# Reading a nanobody interface on mouse embigin

An arginine stands on one strand of this site, offering a positive charge, hydrogen-bond donors and a long side chain to lean on. It belongs to our target, the Ig-like V-type domain of mouse embigin. All structures and binding outcomes here are predictions from modeling, not measurements.

Target sequence: PTFTSLPVREEMMAKYSNLSLKSCNISVTEKSNVSVEENVILEKPSHVELKCVYTATKDLNLMNVTWKKDDEPLETTGDFNTTKMGNTLTSQYRFIVFNSKQLGKYSCVFGEKELRGTFNIHVP

Starting nanobody: QVQLQESGGGSVQPGGSLTLSCAASGYTLSTADVGWFRQAPGKENEGVAAIYTNRGKTTYADSVKGRFTISRDNAKDTVYLRMNSLKPEDTAIYYCASWRFSSGSSRSDLYWGQGTQVTVSS

Folding the sequences together gives this model.
Amino acid sequence: PTFTSLPVREEMMAKYSNLSLKSCNISVTEKSNVSVEENVILEKPSHVELKCVYTATKDLNLMNVTWKKDDEPLETTGDFNTTKMGNTLTSQYRFIVFNSKQLGKYSCVFGEKELRGTFNIHVP
Amino acid sequence: QVQLQESGGGSVQPGGSLTLSCAASGYTLSTADVGWFRQAPGKENEGVAAIYTNRGKTTYADSVKGRFTISRDNAKDTVYLRMNSLKPEDTAIYYCASWRFSSGSSRSDLYWGQGTQVTVSS
């Protein structure tokens, strides 16, 4: 019982190298004033990258983004990076999935407008 | 080209401790998210712990929280999993995995190690 057999290990490496990464991208435009939602299906184990791109009609100097999990401020289950270029704010949140508690609703919420991108993450 | 190698596995009695190591060749772990996973006989792989780049954030499965500690030594390009208060349920092959994340890119590469056996029994 027999996790060390060569054929099994090679199959695991090949399977996970192709299926462990899930990258999702949502674009939110201030002009449209419409929040966006997407369903995301994961296979385990997974490295997940969620990206929100916000396009404003004017300067972004004071705009910020907040990530939430199930409408609560996001705890320390991953890492994020936020960048600004012109009128565009890009925020990425990434994490490794260990168990079902990390599934659910992830939202990037853009400041004063409360516009958001939402990723509903679940398994098949 | 890229290789991860786990070490430090072995047999211990319940309540014992072990420290696993994950070292890379052809690859730099300091710029990668690294996770430990385990597979017990007849069970699917499960995540155990992860350490992320840049901020050193760590996360743990509920079943090991408070007992296991993941850490990274960038000078040695090595990730460790210190396992305390081991239980028979922790018996498994432990694998490290790394995800190299390119800034601003949607791509990352997943690499797995060869695995190291941990057996907890009296």

Numbering runs sequentially along each chain, without an antibody scheme. That arginine is target Arg94, and it begins in a salt bridge with binder Asp33. Every mutation is in the binder and is made on the running best, initially the starting nanobody.

## 1. Positions 99 and 108

Consider p.Trp99Phe with p.Ser108Gln in CDR3. Do they raise, lower or preserve predicted binding? They preserve it, so the starting design stays.

The smaller ring at 99 keeps target His47 and Ile96 and adds Leu21 as the pose shifts. Position 108 exchanges a hydrogen bond to target Glu49 for contact with Leu21. Gains and losses may cancel.

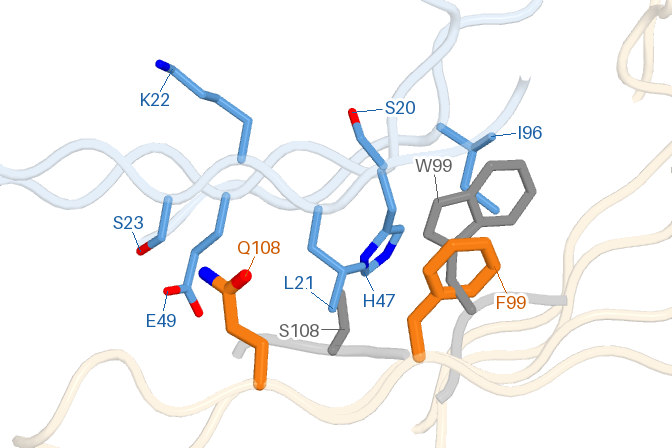
p.Trp99Phe and p.Ser108Gln near target Leu21, His47, Glu49 and Ile96, with old side chains gray, new ones orange and target residues blue. Throughout, dashed lines are the polar contacts of just the one model drawn; some don't hold up in repeat predictions, and the text doesn't count them.

## 2. Positions 52, 107 and 108

Is a design with p.Tyr52Leu, p.Arg107Val and p.Ser108Pro predicted to bind worse than the running best? Yes, worse, with no reliable pose.

In CDR2, Tyr52 lies against target Gly78, Phe95 and Ile96 and hydrogen-bonds to the backbone of Thr77 and Ile96. Leucine has neither ring nor hydroxyl. Arg107 only grazes the target, but proline also removes Ser108's bonding group, so the cause is uncertain.

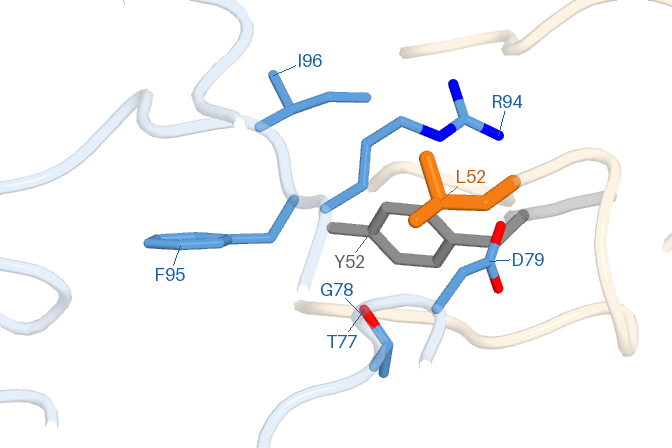
p.Tyr52Leu near target Thr77, Gly78, Phe95 and Ile96.

## 3. Positions 99, 101 and 105

What should we expect from p.Trp99Phe, p.Phe101Tyr and p.Ser105Asp in CDR3? Likely improved binding, and all three carry forward.

The pose shifts, and Phe99 again reaches target Leu21. Tyr101 keeps target Glu49 and Arg94, adds Leu21 and His47, and hydrogen-bonds to His47. Asp105 finds no lasting partner. A ring with a polar tip plausibly suits this mixed surface, though tyrosine is not tested alone.

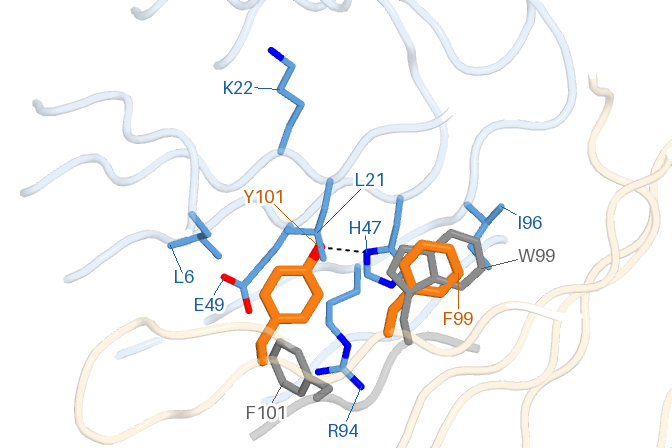
p.Phe101Tyr and p.Trp99Phe near target Leu21, His47, Glu49, Arg94 and Ile96.

## 4. Positions 52 and 108

Take p.Tyr52Leu with p.Ser108Ala. Does predicted binding rise, fall or hold? It falls sharply, and the model cannot place the binder with confidence.

Ser108 now rests on target Leu21, a role alanine might fill. Losing Tyr52's ring and its hydrogen bond to the target's Ile96 backbone seems the likelier cause.

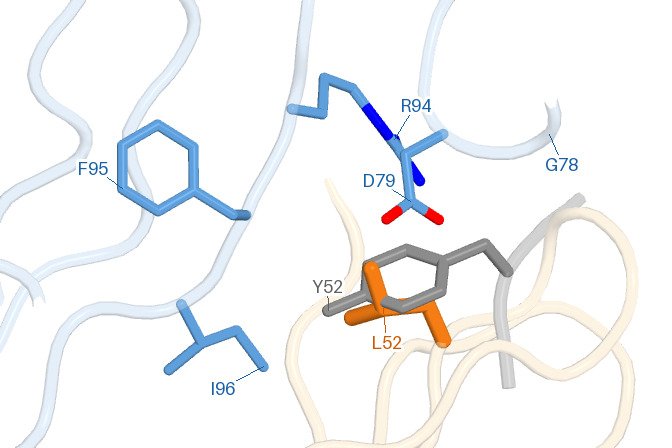
p.Tyr52Leu near target Gly78, Asp79, Phe95 and Ile96.

## 5. Positions 50 and 52

Do p.Ala50Val and p.Tyr52His in CDR2 weaken predicted binding? Yes, greatly, leaving no dependable pose.

Ala50 sits against target Ile96 and Phe98, where a branched valine may not fit. Histidine keeps a ring at 52 but lacks tyrosine's reach. Either could be responsible.

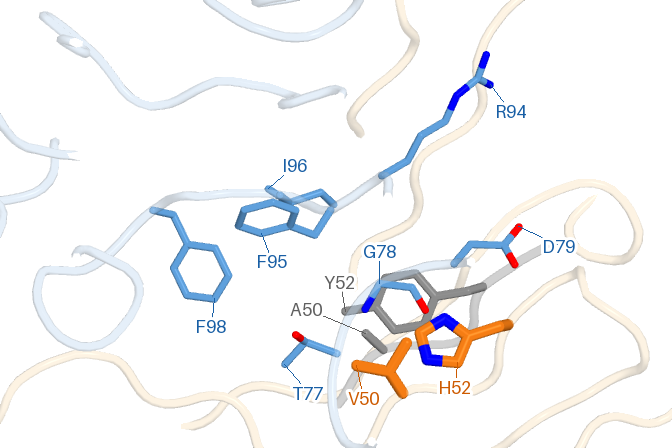
p.Tyr52His and p.Ala50Val near target Gly78, Phe95, Ile96 and Phe98.

## 6. Positions 34 and 106

How should p.Val34Thr in CDR1 and p.Ser106Thr in CDR3 compare with the running best? Binding is likely much impaired, and the pose is uncertain.

The contacts do not explain this: Val34 only brushes target Ile96, and Ser106 has no regular partner.

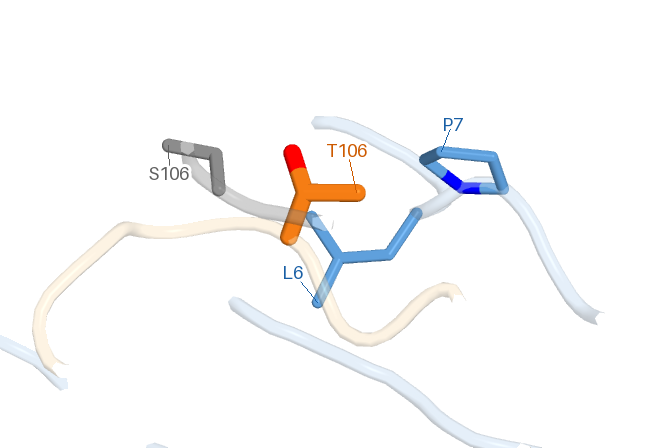
p.Ser106Thr near target Leu6 and Pro7, with the variant laid onto the earlier pose.

## 7. Positions 53, 99 and 101

Consider p.Thr53Ser, p.Phe99Gln and p.Tyr101Phe. What happens to predicted binding? It drops steeply, with no trustworthy pose.

Glutamine puts a polar amide where a ring met target Leu21, His47 and Ile96. Phe101 lacks the hydroxyl to bond with target His47. Serine could retain Thr53's hydrogen bond to target Arg94, so the CDR3 mutations are the stronger suspects.

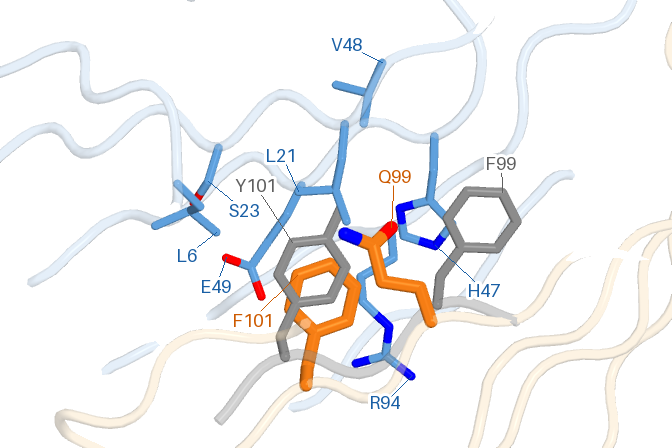
p.Tyr101Phe and p.Phe99Gln near target Leu21, His47, Glu49 and Arg94, with the variant laid onto the earlier pose.

## 8. Positions 57 and 106

Is the p.Lys57Phe, p.Ser106Tyr design expected to bind worse? Yes, worse.

Lys57 in CDR2 only skims target Thr76, Gly78 and Asp79. Phenylalanine settles against Asp79, but binder Asn54 loses its packing there, and Tyr106 gains no stable contact. Removing a positive charge beside an aspartate may also cost something.

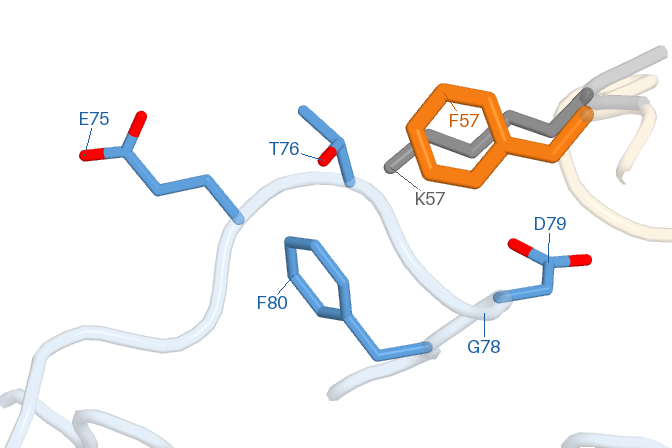
p.Lys57Phe near target Thr76, Gly78 and Asp79.

## 9. Positions 99, 110 and 111

What is the outlook for p.Phe99Pro, p.Leu110Phe and p.Tyr111Phe in CDR3? Binding is predicted to be far weaker, without a settled pose.

Proline removes the ring against target Leu21, His47 and Ile96 and constrains the backbone. Phenylalanine may crowd the place where Leu110 meets target Leu19 and Leu21. Tyr111 has no consistent contact to lose.

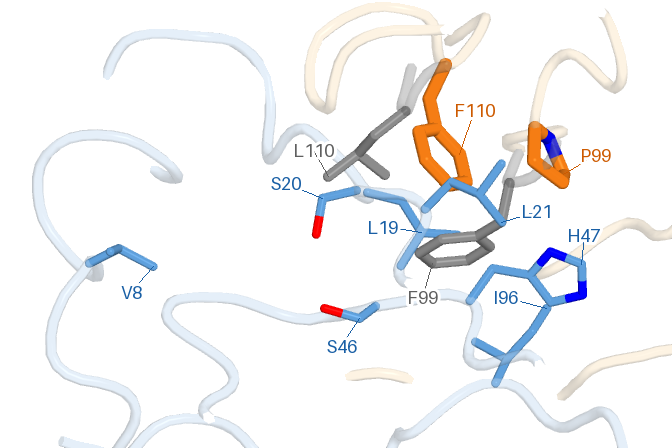
p.Leu110Phe and p.Phe99Pro near target Leu19, Leu21, His47 and Ile96.

## 10. Positions 33, 53 and 110

Take p.Asp33Glu, p.Thr53Val and p.Leu110Ile. Do they raise, lower or preserve predicted binding? They lower it greatly, and no convincing pose emerges.

Asp33 in CDR1 bonds to target His47 and Arg94 while lying near the like-charged Asp79, so a longer acid may be misplaced. Valine cannot make Thr53's hydrogen bond to Arg94, and isoleucine changes the shape presented to target Leu19 and Leu21.

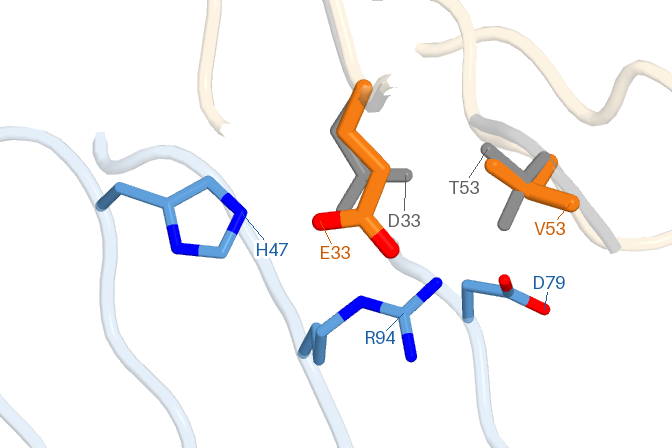
p.Asp33Glu and p.Thr53Val near target His47, Asp79 and Arg94, with the variant laid onto the earlier pose.

## 11. Positions 54 and 56

Do p.Asn54Phe and p.Gly56Asn in CDR2 make predicted binding worse? No, better, and both join the running best.

Asn54 hydrogen-bonded to target Asp79 and Phe80. Phenylalanine instead spreads across Asp79, Phe80, Asn81, Gln92 and Arg94, while Asn56, replacing a glycine with no steady partner, just grazes Asp79. Binder Tyr52 gains contact with Arg94 as Thr53 loses its bond there. Broader coverage probably outweighs the lost bonds, since even polar side chains offer surfaces for a ring.

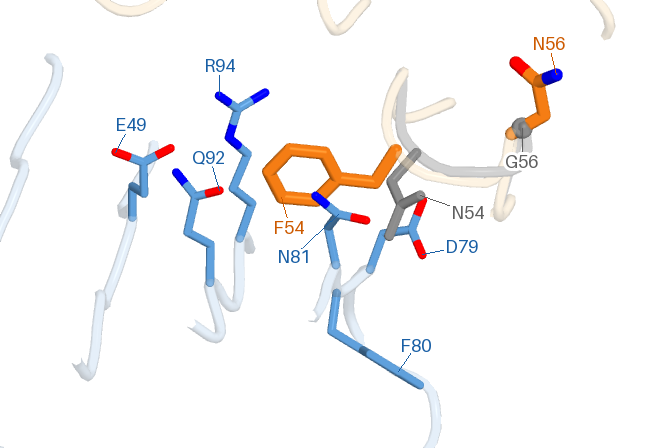
p.Asn54Phe and p.Gly56Asn near target Asp79, Phe80, Asn81, Gln92 and Arg94, with the old binder laid onto the new pose.

## 12. Positions 109 and 110

What do we expect of p.Asp109Tyr with p.Leu110Ala in CDR3? Likely improved binding, so both are kept.

Position 109 only brushes target Leu21, before and after. Ala110 keeps Leu21 but gives up Leu19 and Ser20. The pose shifts: binder Phe37 and Phe99 reach target Ser46, and Tyr52 rests on Ile96, while other contacts with Leu19 disappear. The smaller residue may let the binder reseat.

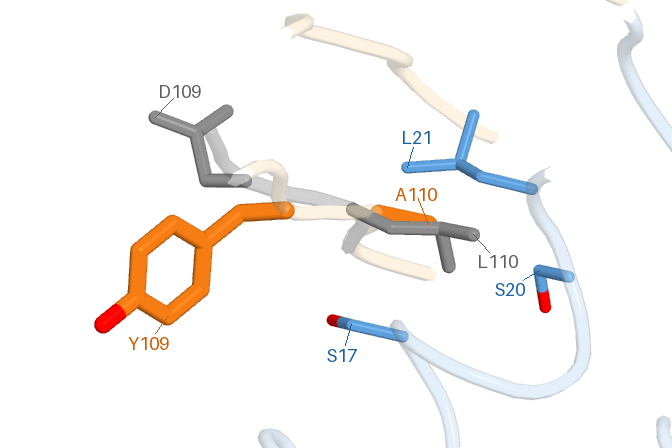
p.Leu110Ala and p.Asp109Tyr near target Ser20 and Leu21, with the old binder laid onto the new pose.

## 13. Positions 50 and 109

Consider p.Ala50Leu with p.Tyr109Ala. Which way does predicted binding move? Far down, with no reliable pose.

Tyr109 hardly meets the target, which points toward leucine being too large for Ala50's place against target Ile96.

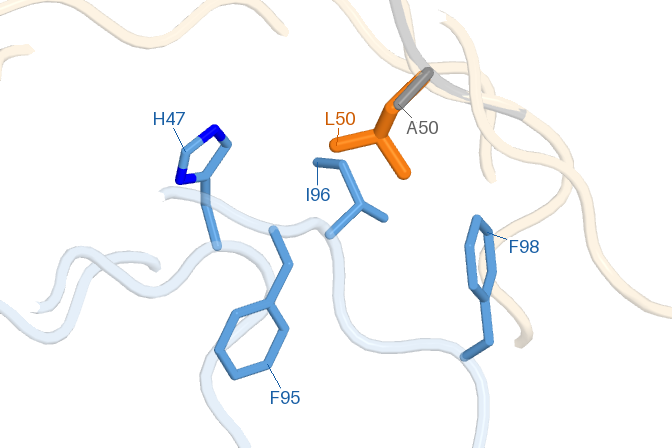
p.Ala50Leu near target Ile96 and Phe98, with the variant laid onto the earlier pose.

## 14. Positions 50, 56 and 110

Is a design with p.Ala50Tyr, p.Asn56Lys and p.Ala110Ile predicted to bind worse? Yes, much worse.

Tyr50 adds target Phe98 to its Ile96 contact, while positions 56 and 110 keep their partners. But the pose shifts, binder Phe37 leaves target Ser46 and Ile96, and Tyr52 loses its bond to the Ile96 backbone. Added bulk may displace more valuable contacts.

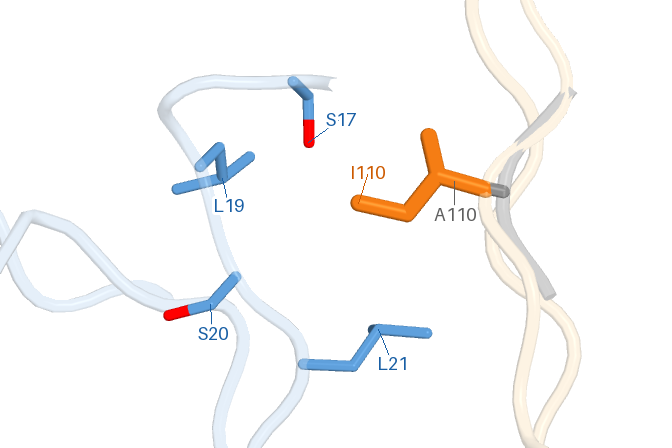
p.Ala110Ile near target Leu19, Ser20 and Leu21, with the old binder laid onto the new pose.

## 15. Positions 50 and 54

How should p.Ala50Phe with p.Phe54Trp fare? Binding is likely much impaired, and the placement is uncertain.

Again a larger residue at 50 faces target Ile96. Tryptophan might also overfill Phe54's patch on target Asp79, Phe80 and Arg94, but this pairing cannot tell us.

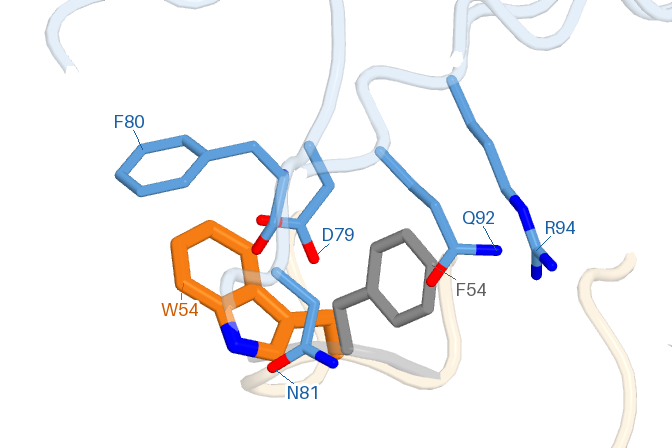
p.Phe54Trp near target Asp79, Phe80, Gln92 and Arg94, with the variant laid onto the earlier pose.

## 16. Positions 33, 55 and 110

Take p.Asp33Gln, p.Arg55Met and p.Ala110Leu. Does predicted binding rise, fall or hold? It falls a long way.

Two salt bridges vanish: binder Asp33 to target Arg94, and binder Arg55 to target Asp79. Neutral Gln33 only skims the surface, and Met55 has no lasting contact. In the shifted pose, Leu110 leaves target Leu21 and Tyr52 loses packing on Arg94 and Ile96. Lost charge pairing probably contributes.

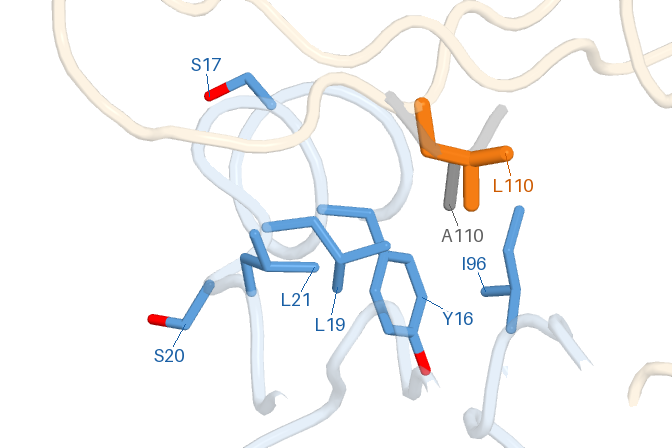
p.Ala110Leu near target Tyr16, Leu19, Leu21 and Ile96.

## What this target wants

Design 12 is the overall best, predicted to bind far better than the start, with a moderately confident interface. It carries p.Asn54Phe, p.Gly56Asn, p.Trp99Phe, p.Phe101Tyr, p.Ser105Asp, p.Asp109Tyr and p.Leu110Ala.

Final nanobody: QVQLQESGGGSVQPGGSLTLSCAASGYTLSTADVGWFRQAPGKENEGVAAIYTFRNKTTYADSVKGRFTISRDNAKDTVYLRMNSLKPEDTAIYYCASFRYSSGDSRSYAYWGQGTQVTVSS

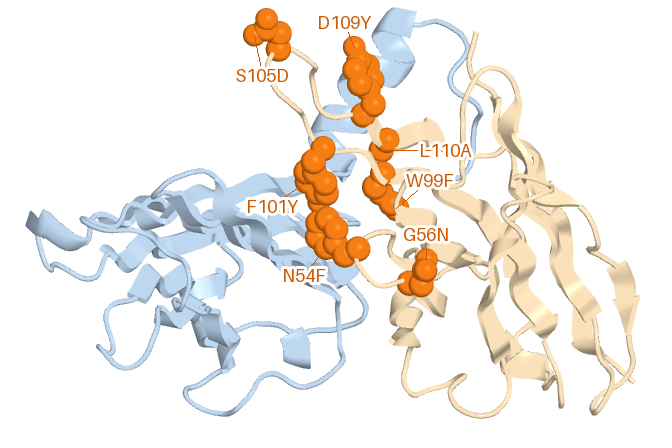
The final complex, with the target pale blue, the binder pale orange and side chains that differ from the start as orange spheres.

The predictions favor four aromatic binder residues: Tyr52 along target Gly78 and Arg94 to Ile96, Phe54 across Asp79 to Asn81 and Arg94, Phe99 against Leu21, His47 and Ile96, and Tyr101 hydrogen-bonding around His47 to Glu49. They also favor complementary charges, with binder Asp33 facing target Arg94 and binder Arg55 facing target Asp79, and small alanines at binder positions 50 and 110.

They argue against enlarging position 50, returning bulk to 110, removing the rings at 52 or 99, and neutralizing those salt bridges. Because every design changes several residues, each single-position preference remains an inference.